Interviewer: The target is a barstar (barnase inhibitor) domain-containing protein from Actinomycetes, possibly just one domain of it. What chemical problem does the site pose?

Designer: It mixes acidic and basic side chains with aromatic patches and exposed loop backbone. A binder has to cover the greasy parts while giving partners to the polar groups it buries. All the structures and binding effects here are computed; none has been measured.

Interviewer: The target sequence is: MVLSYLDARSAAEPDDRSGAHTWSMTNQSDGLPVLVIDGADFSDFDGFAREFSRLLCNYTWRGNLDAFNDILRGGFGTPENGWVLRWLNSDSSRAALGYEATALWLEVVLLTCHPSNRSNFEARISSARRSEGPTLFDDLVEIIRDHGPGGNESEDGVLLELV

The starting design, an 83-residue minibinder, is: QEEELFKRVRKRARKEFRKVLKKHKKNPRPAEKQIYEVRARVAHDMDLPDSSTGNFSFNLSEEEFERFDEIIEEVFEEVKKEL

Computed backbone of the complex, before any changes:
């Protein structure tokens, strides 16, 4: 999650779903529009950005994770009342966006990052080189899940299916 | 430097809010959602140059990022009054 990745998140848990009304009694994906990303169609982060952008209307997302988080809130062509993001061949994506890709991506981030953020990114690069910590895949999944059941912004109704 | 960046942010945010608020007169969306829509467009486009490689929030200190969010909200209220 981009904001929690930078530890900038200030919000508490958005709501308590254990109250008088529970959503656990229905299949959240039943009847919702399904948008598909296929891990067989890309082999790196630029490819993921291209394929994700195909889900959008008149907007090309180039990999800015702050924007990714905001795009999932709607207004960029995805359905407004809940939808399923079906990620086919997600094990291929997990490998393609794994620790090596994560380290390379963070090395690019280091070229332009603010000095106050440098040590955090250096530490994360070091962890990725040891096959530790979150990968790009993990970050993308965490961001998507924040906008669905159990997430801080679950009202956006994005249901992730890793297939 | 910082002042120049935020001057550019304000200019771009005004442009984007004029579009977004006008778009949603016919199809109303909550104010928060409109703010997020503009924030994403501004943050993504201001990730310059060779913007394909950077994330806007990574290029700012924590204080600068907080100020960025404040500016987006200020411009929202400014443009809302115009329309």
């Amino acid at each position: 999650m981009v904001l929690s990745y930078l530890d900038a998140r200030s919000a508490a848990e958005p709501d308590d779903r254990s109250g008088a009304h529970t959503w656990s009694m229905t299949n959240q994906s039943d009847g919702l529009p399904v948008l598909v990303i296929d891990g067989a169609d890309f082999s790196d982060f630029d490819g993921f950005a291209r394929e994700f952008s195909r889900l959008l209307c008149n907007y090309t997302w180039r990999g800015n994770l702050d924007a990714f988080n905001d795009i999932l809130r709607g207004g960029f062509g995805t359905p407004e009342n809940g939808w399923v993001l079906r990620w086919l061949n997600s094990d291929s994506s997990r490998a393609a966006l794994g620790y090596e890709a994560t380290a390379l991506w963070l090395e690019v981030v280091l070229l332009t990052c603010h000095p106050s953020n440098r040590s955090n990114f250096e530490a994360r690069i070091s962890s990725a080189r040891r096959s530790e910590g979150p990968t790009l895949f993990d970050d993308l999944v965490e961001i998507i899940r924040d906008h669905g059941p159990g997430g801080n912004e679950s009202e956006d109704g994005v249901l992730l299916e890793l297939v | 430097q910082e002042e120049e960046l935020f001057k550019r942010v304000r200019k771009r945010a005004r442009k984007e809010f004029r579009k977004v608020l006008k778009k949603h007169k016919k199809n109303p969306r909550p104010a928060e959602k409109q703010i997020y829509e503009v924030r994403a467009r501004v943050a993504h486009d201001m990730d310059l140059p060779d913007s394909s490689t950077g994330n806007f929030s990574f290029n700012l200190s924590e204080e600068e990022f907080e100020r960025f969010d404040e500016i987006i909200e200020e411009v929202f209220e400014e443009v809302k009054k115009e329309l």

Each variant is compared with the parent sequence, meaning the best design up to that point. What does K33Q do in the binder's second helix?

Designer: The predicted effect is strongly negative. K33 forms a salt bridge with target D156, lies against target R73 and hydrogen-bonds to its backbone. With glutamine, the model cannot place the binder with confidence. The lysine's charge and reach probably anchor this edge of the interface.

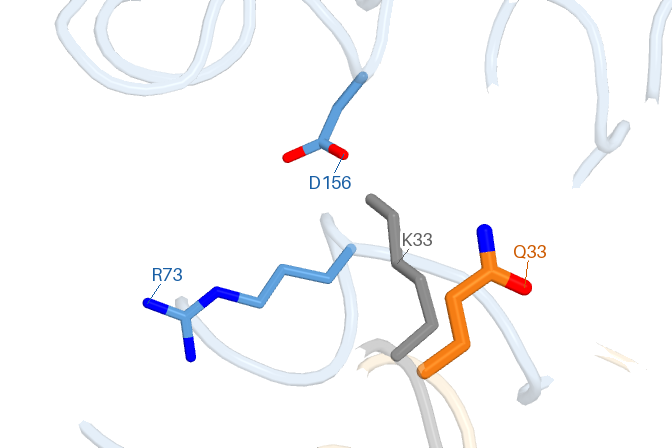
K33Q beside target R73 and D156, with the old side chain in gray, the new one in orange and target residues in blue. In every panel, a dashed line is a polar contact in that particular model; the text follows the consensus of the predictions, so the two can differ.

Interviewer: What about the loop mutations D47V and S61A together?

Designer: The predicted effect is neutral, so the parent sequence stays. D47 only grazes target N64, and valine finds no lasting partner. Alanine rests on target H114 as S61 does, suggesting that this contact needs no hydroxyl.

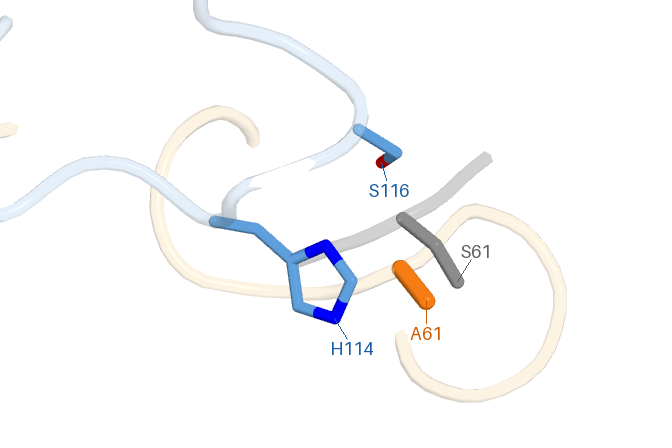
S61A with target H114 and S116.

Interviewer: And Y36V in the second helix, with F58K in the loop?

Designer: That variant is less likely to bind, by the model. V36 still meets target R73 and adds D70. But F58 nestles among target Y5, L6, W105, V109 and F121, and lysine gives up that packing, along with a backbone hydrogen bond to H114. The binder also shifts. A charge in a hydrophobic pocket is the likelier culprit, though the two mutations aren't separated.

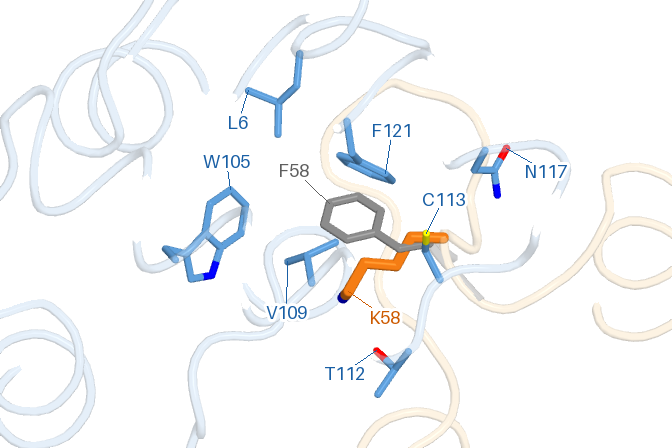
F58K among target residues including W105, V109 and F121.

Interviewer: How does A43Y fare in the second helix?

Designer: Its predicted effect is positive, and it joins the parent sequence. Alanine hardly reaches target N64, whereas tyrosine lies against target D66 and A67. Binder Y36 also picks up target D70. The ring appears to cover surface that a methyl group leaves open.

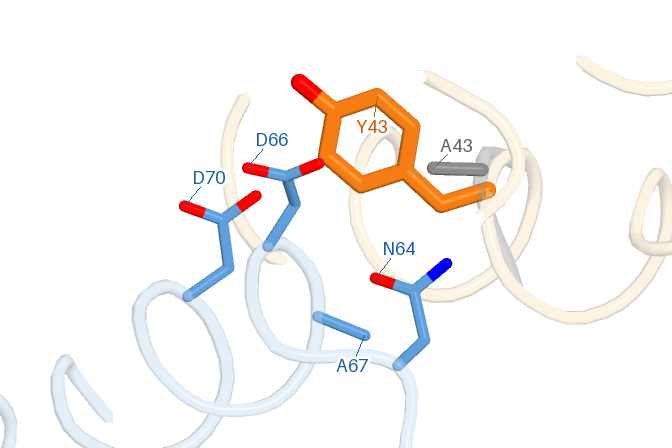
A43Y with target N64, D66, A67 and D70.

Interviewer: What happens with E64S, in the third helix?

Designer: Binding becomes less likely, by the model. The glutamate only brushes target H114, and serine has no stable contact. The binder moves, and its A40 comes off target A67. So faint an original contact doesn't readily explain the loss.

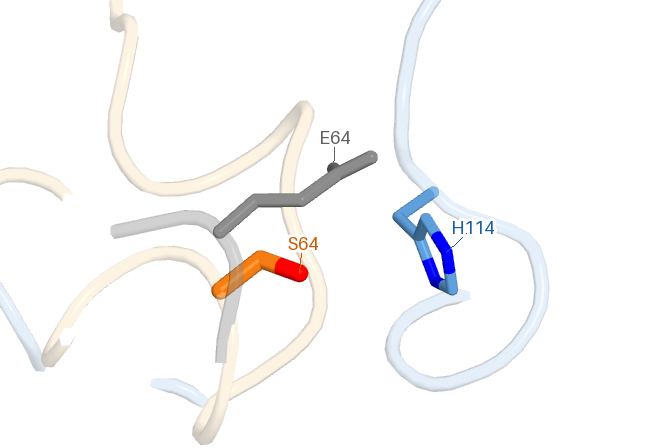
E64S near target H114.

Interviewer: Take D47N with T53S, both in the loop.

Designer: The predicted effect is negative. In the current parent sequence, D47 hydrogen-bonds to target N64, and asparagine doesn't. S53 trades threonine's glancing contacts for a backbone hydrogen bond to target W105, while binder H44 loses a backbone hydrogen bond to target R62. The lost bonds may outweigh the new one, but neither mutation can be blamed alone.

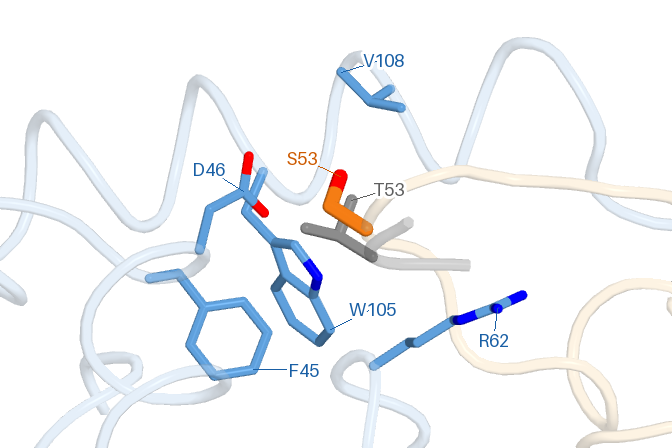
T53S with target F45, D46, R62, W105 and V108.

Interviewer: What does R39Q do in the second helix?

Designer: It makes the design much less likely to bind, by the model. R39 forms a salt bridge with target D70, despite the like charge of target R73 nearby. Glutamine holds on to neither, the binder repositions, and its K33, Y36 and A40 lose contacts. The salt bridge seems to be worth more than any repulsion costs.

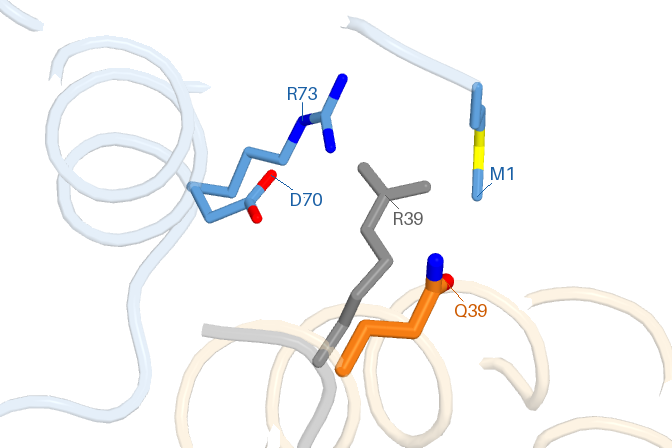
R39Q with target M1, D70 and R73.

Interviewer: How about H44Q in that helix, with T53P in the loop?

Designer: This variant is more likely to bind, by the model, and both mutations carry forward. Like histidine, Q44 lies against target Y59, W61 and R62 and hydrogen-bonds to the backbone of T60 and R62. It swaps another bond to R62 for one to Y59. P53 makes no persistent contact in place of threonine's faint ones. A flexible amide may fit better, or proline may stiffen the loop; the credit can't be divided.

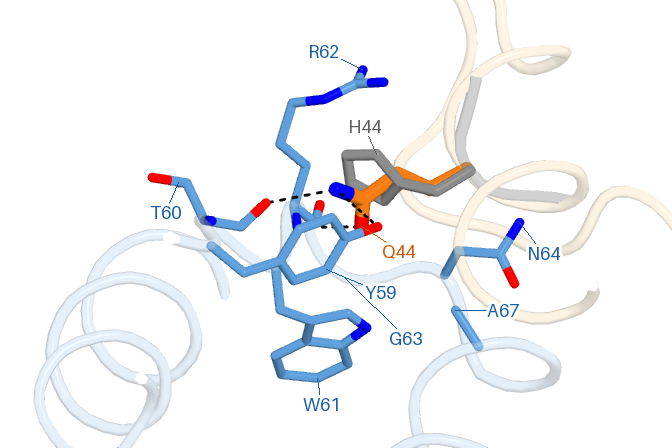
H44Q beside target Y59, T60, W61, R62 and their neighbours.

Interviewer: And Y36R in the second helix, with F56Y in the loop?

Designer: Here the predicted effect is strongly negative. Arginine keeps Y36's packing on target D70 and R73 but puts a positive charge beside R73. Y56 retains its backbone bond to target D66, adds packing on N64, D66 and A67, and hydrogen-bonds to D70. Meanwhile binder Y43 loses target A67, and binder K23 and K33 lose bonds to the target backbone. Repulsion, crowding or both could be responsible.

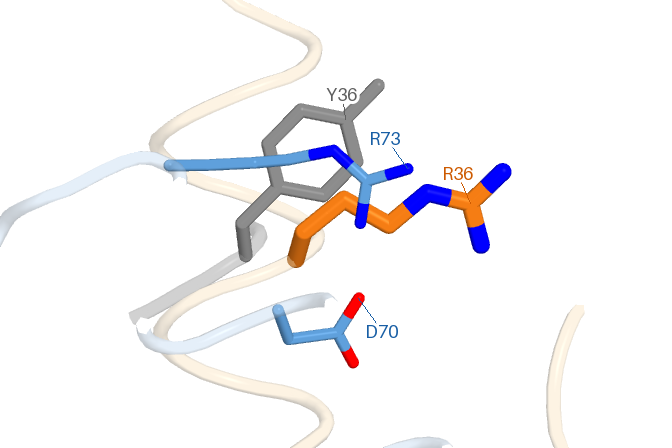
Y36R with target D70 and R73.

Interviewer: What comes of A40L, also in the second helix?

Designer: By the model, the design is far less likely to bind. Alanine sits against target A67 and F76. Leucine reaches Y59 and I71 as well, but the binder is displaced, and its Y36, R41 and Y43 each lose packing. The larger side chain probably acts as a wedge.

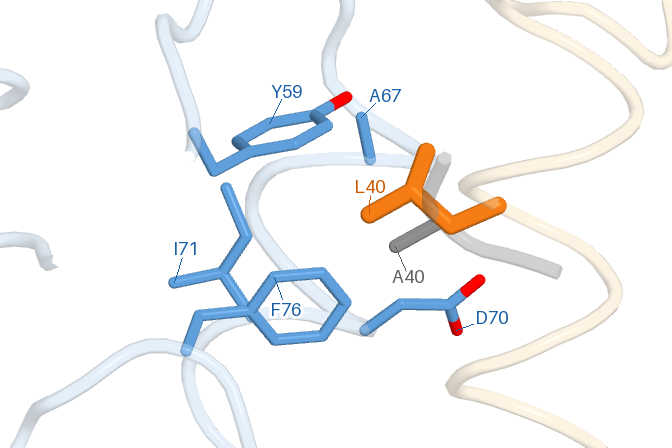
A40L among target Y59, A67, D70, I71 and F76.

Interviewer: What about S57L in the loop?

Designer: The predicted effect is negative. S57 hydrogen-bonds to target D66 through both side chain and backbone. Leucine merely leans on D66, and the binder's placement changes. A carboxylate is presumably better served by a hydroxyl than by a hydrocarbon.

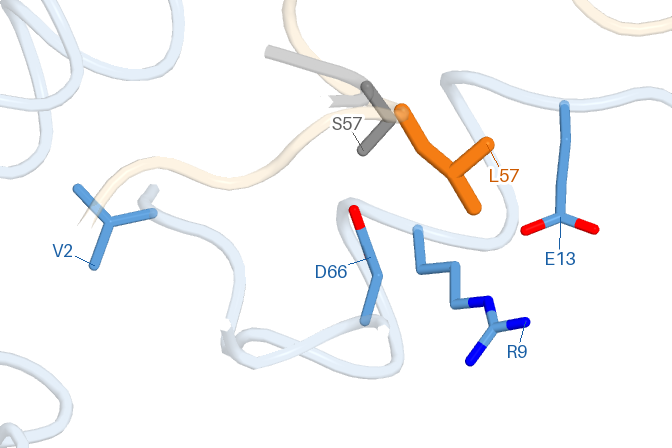
S57L with target V2, R9, E13 and D66.

Interviewer: And F58Y next door?

Designer: It is about as likely to bind as the parent sequence, by the model, and isn't kept. Either ring packs against target W105, V109 and F121, with the same backbone bonds to H114 and N117. The pocket seems to accept the hydroxyl without rewarding it.

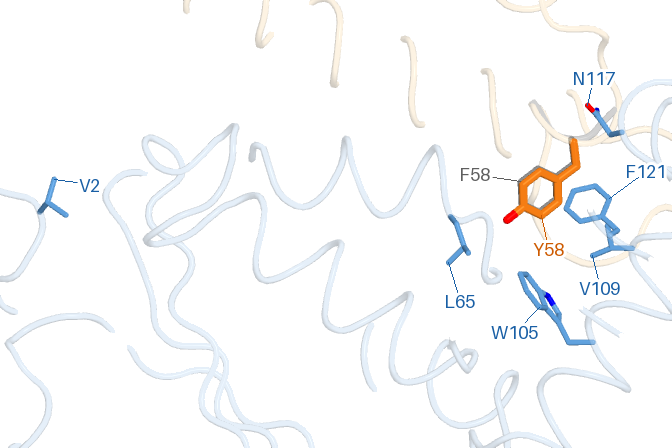
F58Y among target residues including W105, V109, N117 and F121.

Interviewer: How does the loop mutation L48E turn out?

Designer: The predicted effect is strongly positive, and it enters the parent sequence. Neither leucine nor glutamate has a lasting target contact, so the cause looks indirect. Binder G54 gains a backbone-to-backbone hydrogen bond with target R62, and binder S57 exchanges its backbone bond to target D66 for packing. Glutamate may favor a different loop shape, though the contacts don't show how.

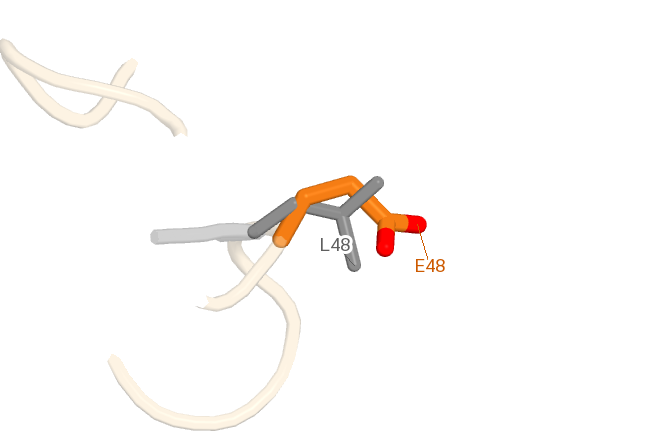
L48E, with no target residue close enough to be drawn.

Interviewer: What does R39A do in the second helix?

Designer: The variant is much less likely to bind, by the model. Alanine scarcely reaches target D70, so the salt bridge is gone, and new packing by binder A40 on D70 doesn't compensate. Glutamine fares similarly here, which points to a need for arginine's charge and length.

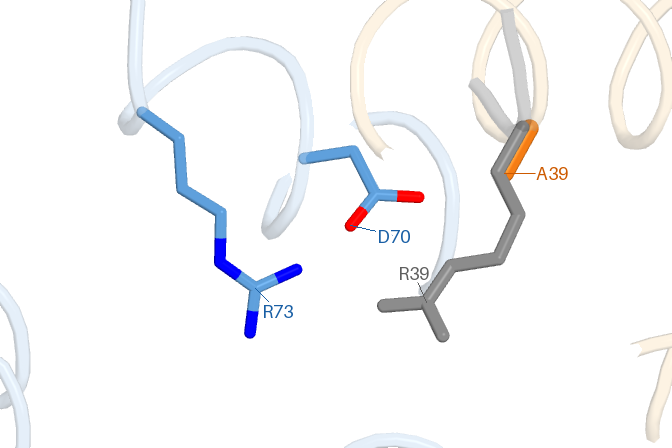
R39A with target D70 and R73.

Interviewer: Consider E37N in that helix, with D47S in the loop.

Designer: Together, their predicted effect is strongly negative. E37 lies across target G75 and F76; asparagine keeps F76 and hydrogen-bonds to the G75 backbone. S47 bonds to target N64, which aspartate now only skims. Despite further new hydrogen bonds, binder G54 loses its link to target R62. A rearranged loop may be the cost, but either mutation could contribute.

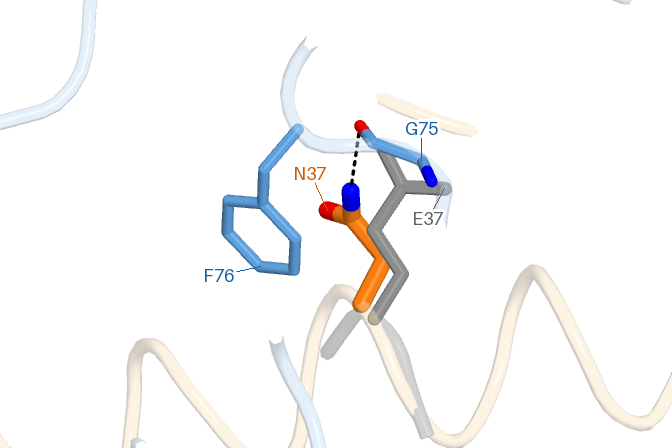
E37N with target G75 and F76.

Interviewer: What about D47A alone?

Designer: Its predicted effect is negative. Aspartate lightly touches target R62 and N64, and alanine holds neither. Binder G54 again loses its bond to target R62, while binder E37 and P53 come off target F76 and W105, respectively. Aspartate may help the loop keep its shape.

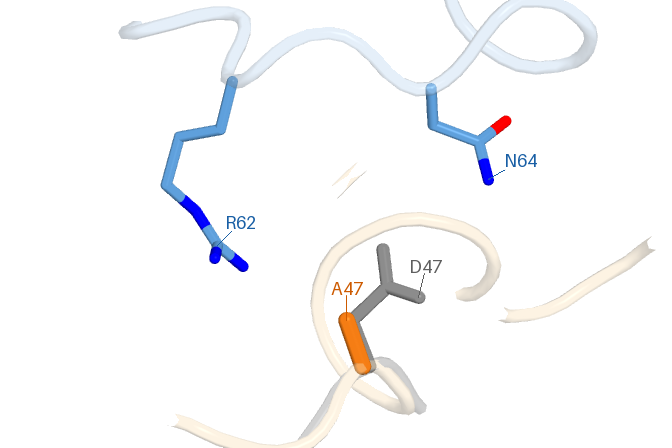
D47A near target R62 and N64.

Interviewer: And D47H?

Designer: Binding is far less likely, by the model. Histidine has no stable target contact either. Binder N55 gains contacts with target L65, but G54's bond to target R62 disappears once more. D47 may support the loop arrangement that appears with L48E. That would also fit D47V, with S61A, making no difference before this arrangement exists.

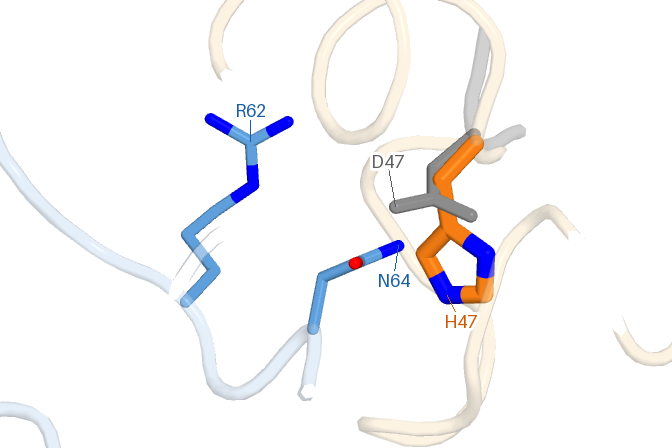
D47H near target R62 and N64.

Interviewer: Which design is best overall?

Designer: The one carrying A43Y, H44Q, L48E and T53P. By the model, it is far more likely to bind than the starting design, and its interface is predicted with confidence. In it, binder P53 rests on target F45, G63 and W105.

Its sequence is: QEEELFKRVRKRARKEFRKVLKKHKKNPRPAEKQIYEVRARVYQDMDEPDSSPGNFSFNLSEEEFERFDEIIEEVFEEVKKEL

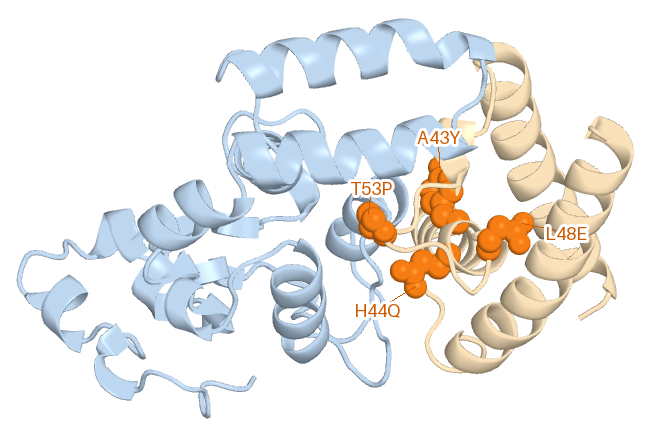
The final complex, with the target in pale blue, the binder in pale orange and side chains that differ from the start as orange spheres.

Interviewer: So what does this target want from a binder?

Designer: Along the second helix, the predictions favor long, positive side chains at binder positions 33 and 39, paired with target D156 and D70. They favor a small residue at 40 against target A67 and F76, and tyrosine at 43 over target D66 and A67. Glutamine at 44 suits the target backbone around R62, though it is only seen together with proline at 53.

In the binder's loop, they favor serine at 57 for target D66 and an aromatic ring at 58 for target W105, V109 and F121. They also favor acidic residues at 47 and 48, which make little direct contact and may shape the loop, and keeping glutamate at 64 in the third helix.

The predictions argue against neutralizing 33 or 39, putting leucine at 40 or 57 and, less certainly, placing positive charge at 36 or 58. Extra contacts at one position are a poor bargain if they dislodge the neighbours.